The target is a glutaredoxin family protein from a Chloroflexia bacterium.

Target sequence: MPNMQSKPILYTQADCAESAKVRSWLTDHGIDFTERDASADVEAAQTLAATGTFATPLLVTEKTKVLGFRPEALEVALQLSG

Starting nanobody, numbered sequentially along its chain: QVQLVESGGGLVQAGGSLKVSCAASGRTLSGYDMAWFRQAPGKEREFVSGIFRSGIIVYADSVKGRFTISRDNTKNTVSLQMDSLKPEDTAVYYCAAIYYDDDDEYTRQILDYWGQGTQVTVSS

Structure prediction before any mutation:
């Protein structure tokens, strides 16, 4: 099935336990994603602030955003429970 | 538990400067992301500036180049130096700390902790 959607983007910070939990969860579930370190990349930090959410980890898909380590919300956002 | 207290607001003429500060008690804030928001009468609350725990700083376009956010971990404060003030900067300024409660594996709402705000009024 062709999928024209962009890869999910995970916004993270260095030395952030919650960011590490989401990264590991995505990797364990075989999710192909782009990571942007908002603590090292000012443009990533600006994009994060523009969402009205000045916090990480934030997973952004074309349809929705998931803040924090919330496995049920991540599954819904990534359409994994099919 | 964190308590946030804003101070430093006041009345100032256009083109003037003012520094607002946010002091925290109950917890050290060096491990949290901090942000300033403002709300003018009849308008929605808007993001002004933030500082990540890493030290990375972000400004809204409307204040970039005029406002400077800083964190003093020794005093457990976050401050916003506001230069070249304009009447449209008139608002109540709120500081906020973003907190996660992962004891039950759920993330709390963004901006769980807010101060009562400090009024900044810029006259022409």
């Amino acid at each position: 099935m062709p999928n024209m959607q962009s890869k999910p983007i995970l916004y993270t910070q260095a030395d952030c336990a919650e960011s590490a939990k989401v990264r590991s969860w995505l990797t364990d579930h075989g999710i192909d994603f782009t990571e942007r370190d908002a603590s090292a990349d000012v443009e990533a930090a600006q994009t994060l602030a523009a969402t009205g959410t000045f916090a990480t980890p934030l997973l952004v898909t074309e349809k929705t955003k998931v803040l924090g380590f919330r496995p049920e919300a991540l599954e819904v956002a990534l359409q994994l429970s099919g | 538990q964190v308590q946030l207290v804003e101070s430093g607001g006041g009345l100032v003429q256009a083109g003037g400067s003012l520094k607002v500060s946010c002091a925290a008690s109950g917890r050290t804030l060096s491990g949290y992301d901090m942000a300033w928001f403002r709300q003018a009468p009849g308008k929605e609350r808007e993001f002004v500036s933030g500082i990540f725990r890493s030290g990375i700083i972000v400004y809204a376009d409307s204040v970039k180049g005029r406002f400077t956010i800083s964190r003093d971990n020794t005093k457990n404060t976050v401050s916003l130096q506001m230069d070249s003030l304009k009447p449209e900067d008139t608002a109540v300024y709120y500081c906020a700390a973003i907190y996660y409660d992962d004891d039950d594996e759920y993330t709390r709402q963004i901006l769980d902790y807010w101060g009562q705000g400090t009024q900044v009024t810029v006259s022409s």

All structures and binding outcomes here are computed, not measured.

## Design 1: positions 52 and 58

In the binder's CDR2, Phe52 rests against target Gln13, Ala38, Ala45, Leu48 and Phe54, and Val58 against target Ala45, Gln46 and Phe54. How do Phe52 to Leu and Val58 to Ile affect predicted binding?

Negatively, so the starting design remains the baseline. No reliable bound arrangement emerges. Leucine may fill the aromatic ring's space poorly, though either swap could be responsible.

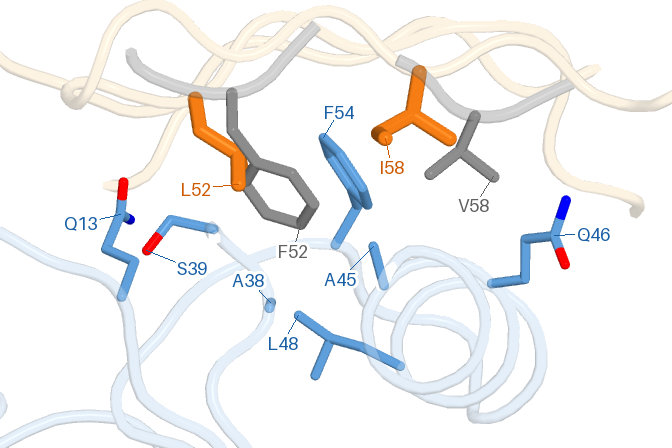
Phe52 to Leu and Val58 to Ile near target Gln13, Ala45 and Phe54, with old side chains gray, new ones orange and target residues blue. Each close-up shows one of several predicted models, with close polar atoms joined by dashes; the text goes by what most predictions agree on, which may be fewer bonds.

## Design 2: positions 50 and 54

The binder's Gly50 grazes target Phe54, while its Ser54 grazes target Gln13 and Ser39. Are Gly50 to Asp and Ser54 to Gln neutral for predicted binding?

No, they are highly detrimental, and the binder's placement becomes uncertain. A charged carboxylate may be unwelcome in the tight space beside the target's ring.

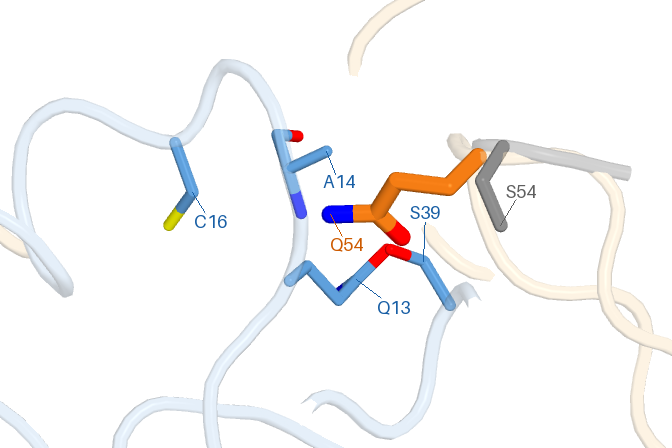
Ser54 to Gln, laid onto the earlier pose, near target Gln13 and Ser39.

## Design 3: positions 56 and 108

Binder Ile56 lies against target Ser39, and Arg108 in CDR3 has no lasting contact. Do Ile56 to Phe and Arg108 to Thr improve on the baseline?

Yes, the predicted improvement is large, and this becomes the baseline. Phe56 covers target Ala38, Ser39 and Ala40. Thr108 meets target Glu18 and forms a backbone-to-backbone hydrogen bond with target Phe69, while binder Arg53 gains a salt bridge to Glu18. A broader ring and a closer-fitting CDR3 could both contribute.

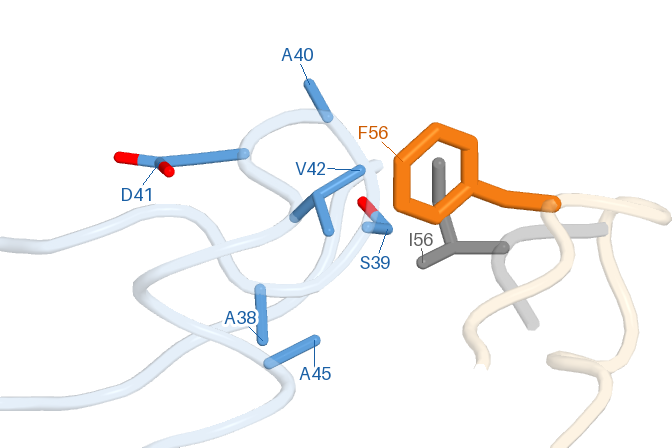
Ile56 to Phe beside target Ala38, Ser39 and Ala40.

## Design 4: positions 50 and 107

Binder Gly50 skims target Phe54, and Thr107 leans on target Arg70. Would Gly50 to Phe with Thr107 to Ala make a stronger or weaker candidate?

Much weaker, the prediction suggests. Ala107 still meets Arg70, and Phe50 reaches target Ala49 and Phe54. However, binder Phe47 loses target Phe54, and binder Phe37 loses target Gly52. The added ring probably displaces neighbors that already fit.

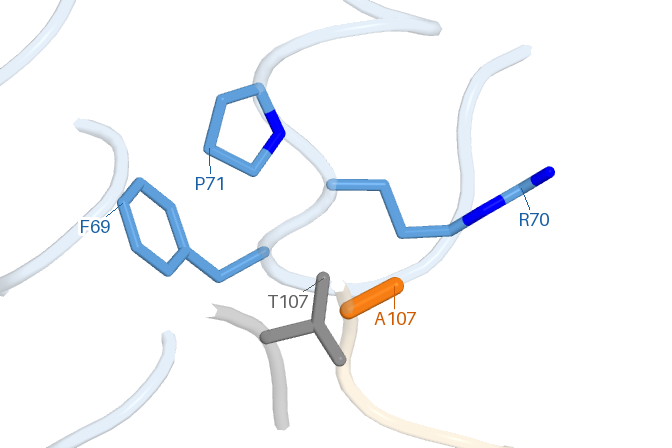
Thr107 to Ala near target Phe69, Arg70 and Pro71.

## Design 5: positions 53 and 59

Binder Arg53 forms a salt bridge with target Glu18, and Tyr59 hydrogen-bonds through its backbone to target Gln46. Does predicted binding rise after Arg53 to Lys and Tyr59 to Leu?

No, it stays about flat, and the baseline is unchanged. Lys53 and binder Tyr100 now hydrogen-bond to target Gln13, perhaps offsetting the lost bridge. Leu59 keeps the bond to Gln46, which does not use the side chain.

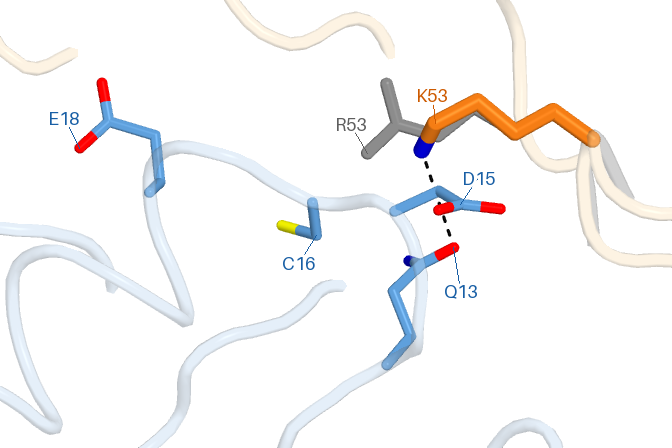
Arg53 to Lys near target Gln13 and Glu18.

## Design 6: positions 35 and 52

Binder Ala35, in CDR1, and Phe52 both touch target Phe54, with Phe52 also reaching target Gln13, Ala38, Ser39 and Ala45. Do Ala35 to Arg and Phe52 to Val impair predicted binding?

Yes, severely, leaving no convincing complex. Arginine likely crowds a nonpolar spot, while valine is probably too short to replace the ring.

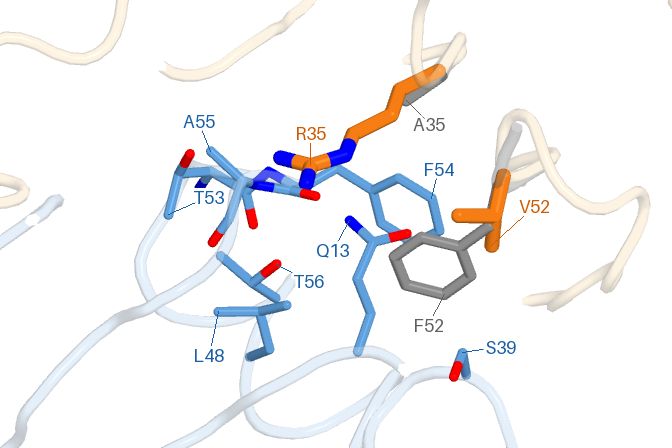
Phe52 to Val and Ala35 to Arg, laid onto the earlier pose, near target Gln13 and Phe54.

## Design 7: positions 52 and 110

Binder Phe52 sits between target Gln13, Ala45 and Phe54, and Ile110 lies on target Leu67 and Gly68. How is predicted binding affected by Phe52 to Asn and Ile110 to Thr?

Very negatively, and the binder finds no dependable position. Both swaps put smaller, polar groups into hydrophobic contacts, plausibly weakening the grip of CDR2 and CDR3 together.

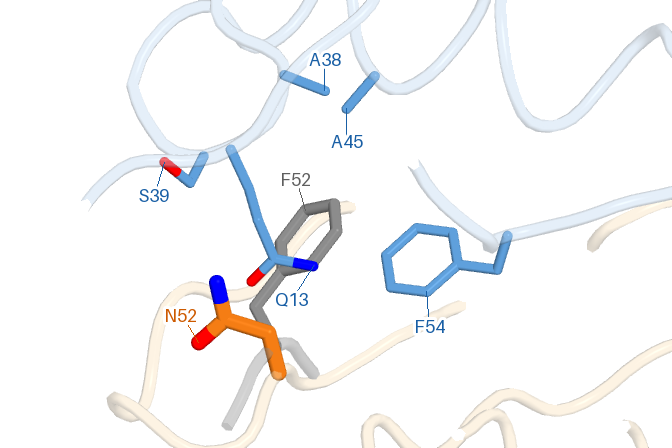
Phe52 to Asn, laid onto the earlier pose, near target Gln13, Ala45 and Phe54.

## Design 8: positions 54 and 109

Neither Ser54 nor Gln109 of the binder holds a steady contact. Are Ser54 to Asn and Gln109 to Gly neutral changes?

No, they are predicted to be beneficial, and both enter the baseline. Asn54 hydrogen-bonds to the backbone of target Ser39, and Gly109's backbone bonds to target Glu18. Binder Arg53 trades its salt bridge for a bond to the backbone of target Asp15, and binder Phe56 extends to target Asp41 and Val42. Asparagine's reach and glycine's flexibility may both help.

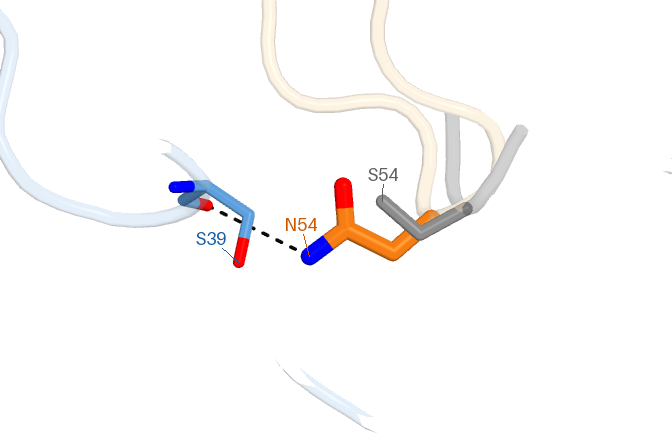
Ser54 to Asn beside target Ser39.

## Design 9: positions 33 and 59

Binder Asp33 hydrogen-bonds to target Gln13, as Tyr59's backbone does to target Gln46. Is the design with Asp33 to Ser and Tyr59 to Lys an improvement?

No, it is predicted to be a long step backward. Lys59 preserves the backbone bond, but Ser33 only brushes target Gln13 and Phe54. Serine seems too short to replace aspartate's bond, although the lysine may share the blame.

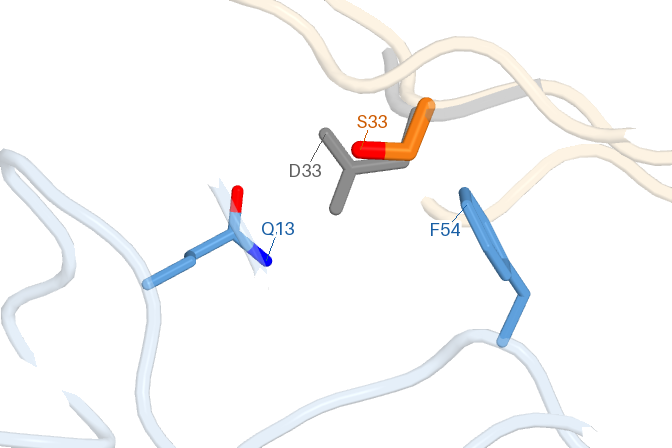
Asp33 to Ser near target Gln13 and Phe54.

## Design 10: positions 50 and 110

Binder Gly50 lies just beside target Phe54, and Ile110 rests on target Glu18 and Leu67. Would Gly50 to Leu with Ile110 to His bind more strongly or more weakly?

Far more weakly, by prediction, with no trustworthy placement. Leucine may again overfill position 50, and histidine's polar ring may suit Leu67 poorly.

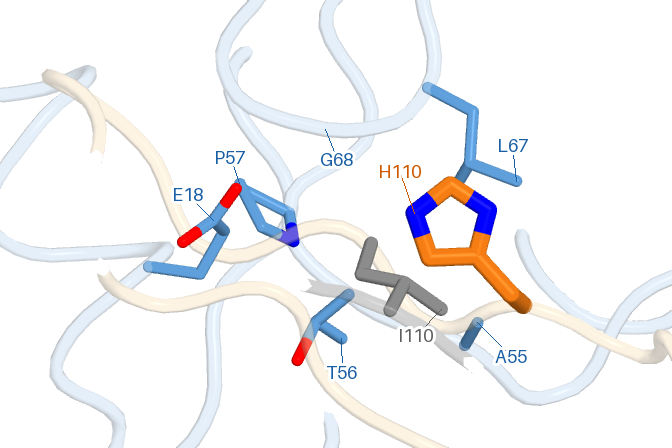
Ile110 to His, laid onto the earlier pose, near target Glu18 and Leu67.

## Design 11: positions 59 and 100

Binder Tyr59 bonds through its backbone to target Gln46. In CDR3, Tyr100 touches target Cys16 and hydrogen-bonds to target Gln13 and the backbone of target Thr56. Does predicted binding rise with Tyr59 to Trp and Tyr100 to Phe?

No, it falls sharply. Trp59 keeps its bond, but Phe100 lies against target Glu18, Thr56, Pro57, Leu67 and Gly68 without hydrogen bonding. Binder Arg53 also releases target Asp15. The missing hydroxyl is the likelier cause, since it can anchor the ring among polar partners.

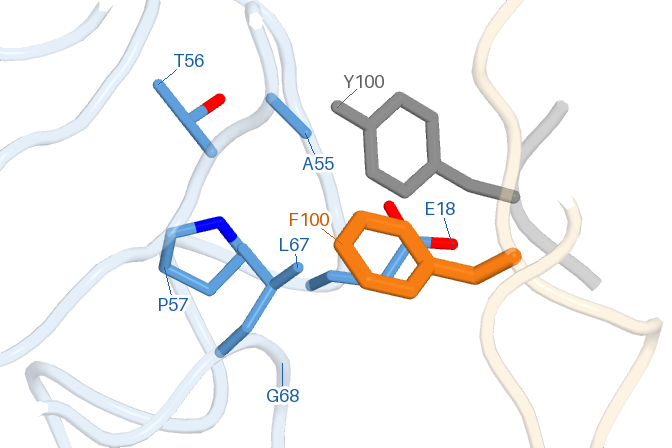
Tyr100 to Phe near target Glu18, Thr56 and Leu67, with the old binder laid onto the new pose.

## Design 12: positions 56 and 98

Binder Phe56 spans target Ala38 through Val42, and Ile98 contacts target Phe54 and Ala55. Do Phe56 to Tyr and Ile98 to Val impair predicted binding?

Yes, badly, and the binder shifts. Tyr56 touches target Ala14 and Ser39 and hydrogen-bonds to target Asp15, while Val98 retains only Ala55. Binder Phe52 loses target Ala45. The hydroxyl may draw the ring off its patch, while the shorter valine may loosen the hold on target Phe54.

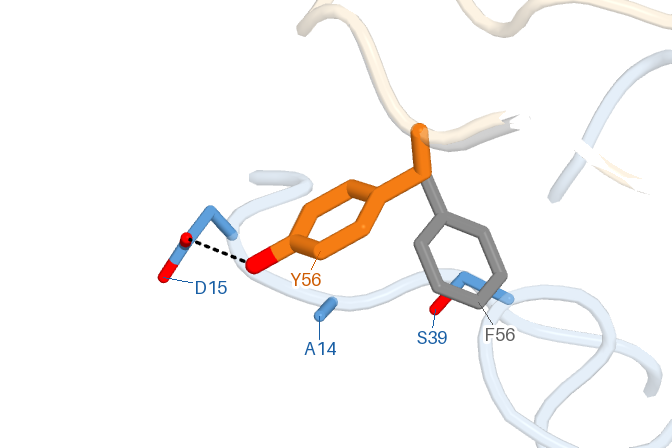
Phe56 to Tyr near target Ala14, Asp15 and Ser39, with the old binder laid onto the new pose.

## Design 13: positions 56 and 58

Binder Phe56 covers the target's Ala38 to Val42 stretch, and Val58 touches target Ala45. How do Phe56 to Leu and Val58 to Leu affect predicted binding?

Very negatively. The binder moves, leaving Leu56 in faint contact with target Ala14 and Ser39 and Leu58 on target Ala40 and Val42. Binder Phe37 and Phe52 also lose contacts. Shape appears to matter here beyond hydrophobicity alone.

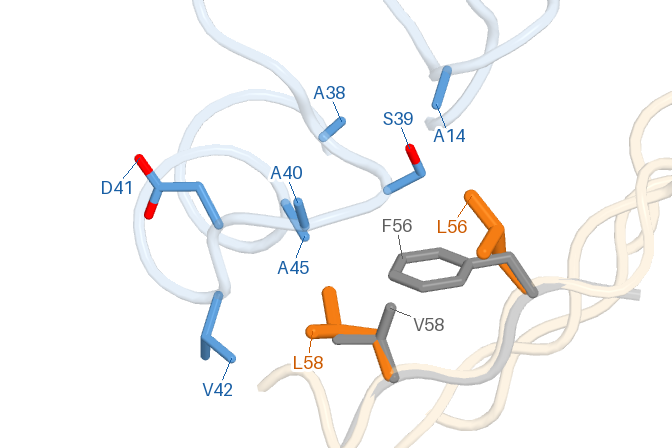
Phe56 to Leu and Val58 to Leu near target Ser39, Ala40 and Val42, with the old binder laid onto the new pose.

## Design 14: positions 54 and 101

Binder Asn54 bonds to the backbone of target Ser39, while Asp101 has no consistent partner. Are Asn54 to Gly and Asp101 to Gly neutral for predicted binding?

No, they are detrimental. Gly54 loses the bond, Gly101 only grazes target Glu18, and binder Arg53 lets go of target Asp15. Lost hydrogen bonds and floppier loops could each explain the decline.

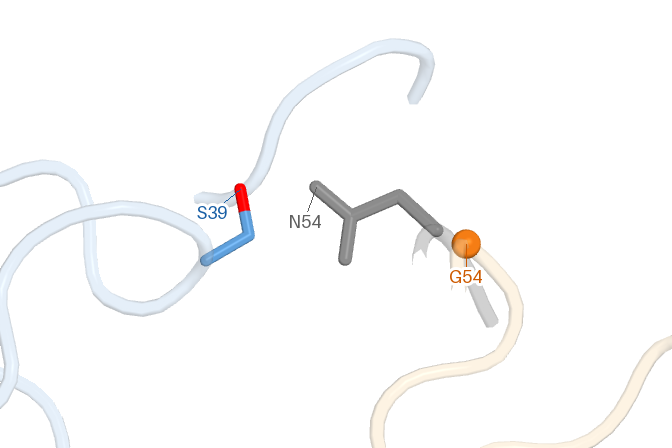
Asn54 to Gly beside target Ser39.

## Design 15: positions 52 and 59

Binder Phe52 nestles against target Gln13, Ala45 and Phe54, and Tyr59's backbone bonds to target Gln46. Do Phe52 to Ala and Tyr59 to Ser improve on the baseline?

No, the prediction is a major step backward, without a credible bound arrangement. Serine could still supply the backbone bond, so the cavity left by alanine is the stronger suspect.

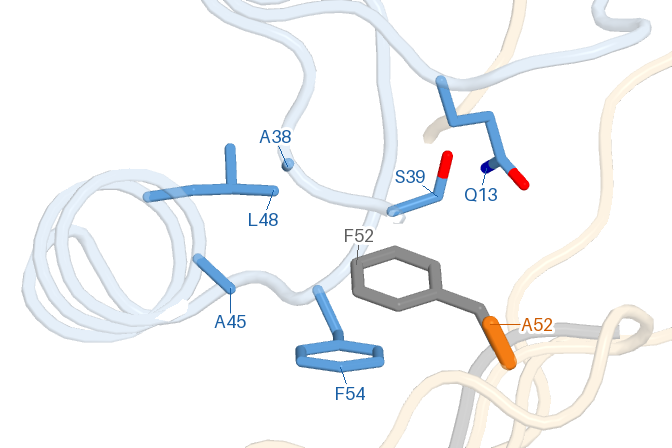
Phe52 to Ala, laid onto the earlier pose, near target Gln13, Ala45 and Phe54.

## Design 16: positions 33 and 52

Binder Asp33 hydrogen-bonds to target Gln13, which Phe52 also touches along with target Ala45 and Phe54. Would Asp33 to Pro with Phe52 to Met make a stronger or weaker candidate?

Much weaker, it seems from the prediction, and the placement is unreliable. Proline cannot make aspartate's bond, and flexible methionine probably imitates a flat ring poorly.

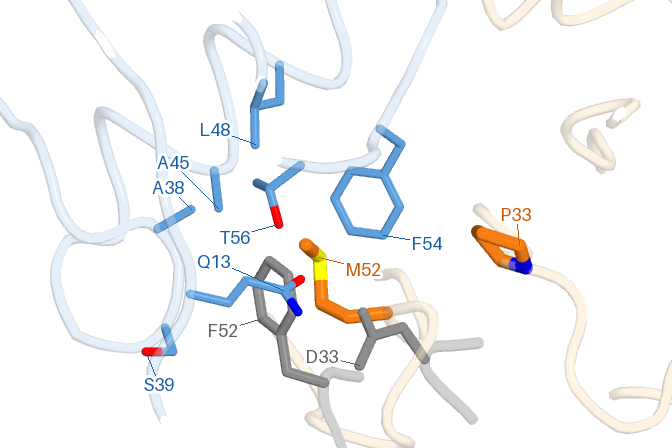
Phe52 to Met and Asp33 to Pro near target Gln13 and Phe54.

## Design 17: positions 107 and 111

Binder Thr107 lightly touches target Glu18 and Phe69, and Leu111 makes no stable contact. Does predicted binding rise after Thr107 to Glu and Leu111 to Arg?

Yes, it rises, and both swaps are kept. Glu107 only brushes target Lys21 and Phe69, and Arg111 has no steady partner, so their own contacts do not explain the gain. CDR3 may settle better, since binder Thr108 regains its backbone bond to Phe69 and meets target Arg70, while Tyr100 touches Glu18.

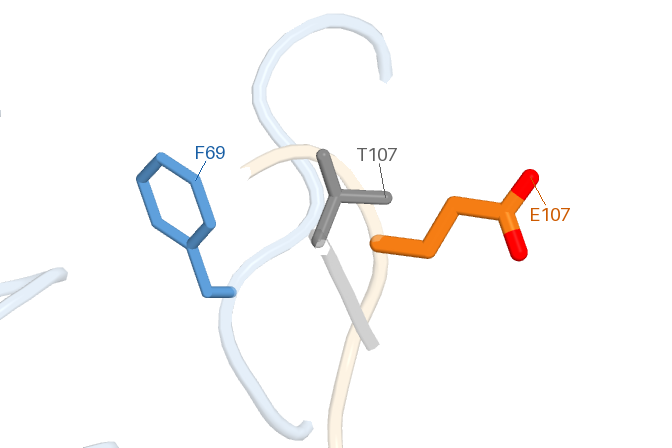
Thr107 to Glu near target Phe69.

## What the predictions favor

Design 17 is the best overall, with a confidently modelled interface and far better predicted binding than the start. It carries Ser54 to Asn, Ile56 to Phe, Thr107 to Glu, Arg108 to Thr, Gln109 to Gly and Leu111 to Arg.

Final sequence: QVQLVESGGGLVQAGGSLKVSCAASGRTLSGYDMAWFRQAPGKEREFVSGIFRNGFIVYADSVKGRFTISRDNTKNTVSLQMDSLKPEDTAVYYCAAIYYDDDDEYETGIRDYWGQGTQVTVSS

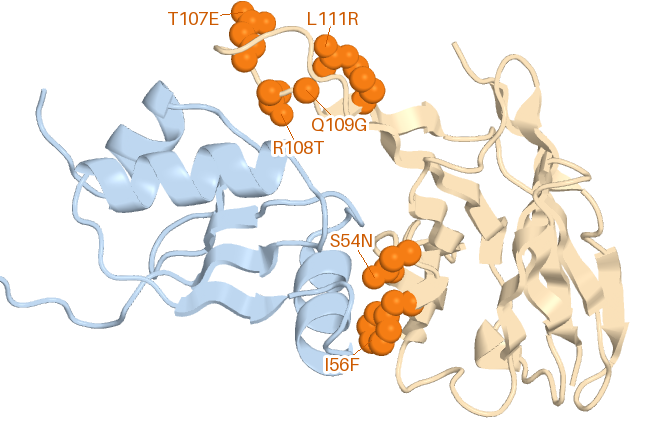
The final complex, with the target pale blue, the binder pale orange and side chains that differ from the start as orange spheres.

Because swaps came in pairs, individual preferences remain inferences. The predictions favor a nonpolar cradle for target Phe54, built from the binder's Ala35, Phe47, Phe52 and Ile98, with Gly50 leaving room. They also favor binder Phe56 across target Ala38 to Val42, Val58 against target Ala45, and Ile110 against target Leu67.

Around this packing, the target appears to want well-placed hydrogen bonds: binder Asp33 to target Gln13, Asn54 to the backbone of target Ser39, and Tyr100 to target Gln13 and Thr56. Compact Thr108 and Gly109 seem to let CDR3 bond to target Glu18 and Phe69.

The predictions argue against replacing the binder's Phe52 or Phe56, enlarging positions 35 or 50, making position 110 polar, or removing the hydrogen-bonding groups of Asp33, Asn54 and Tyr100.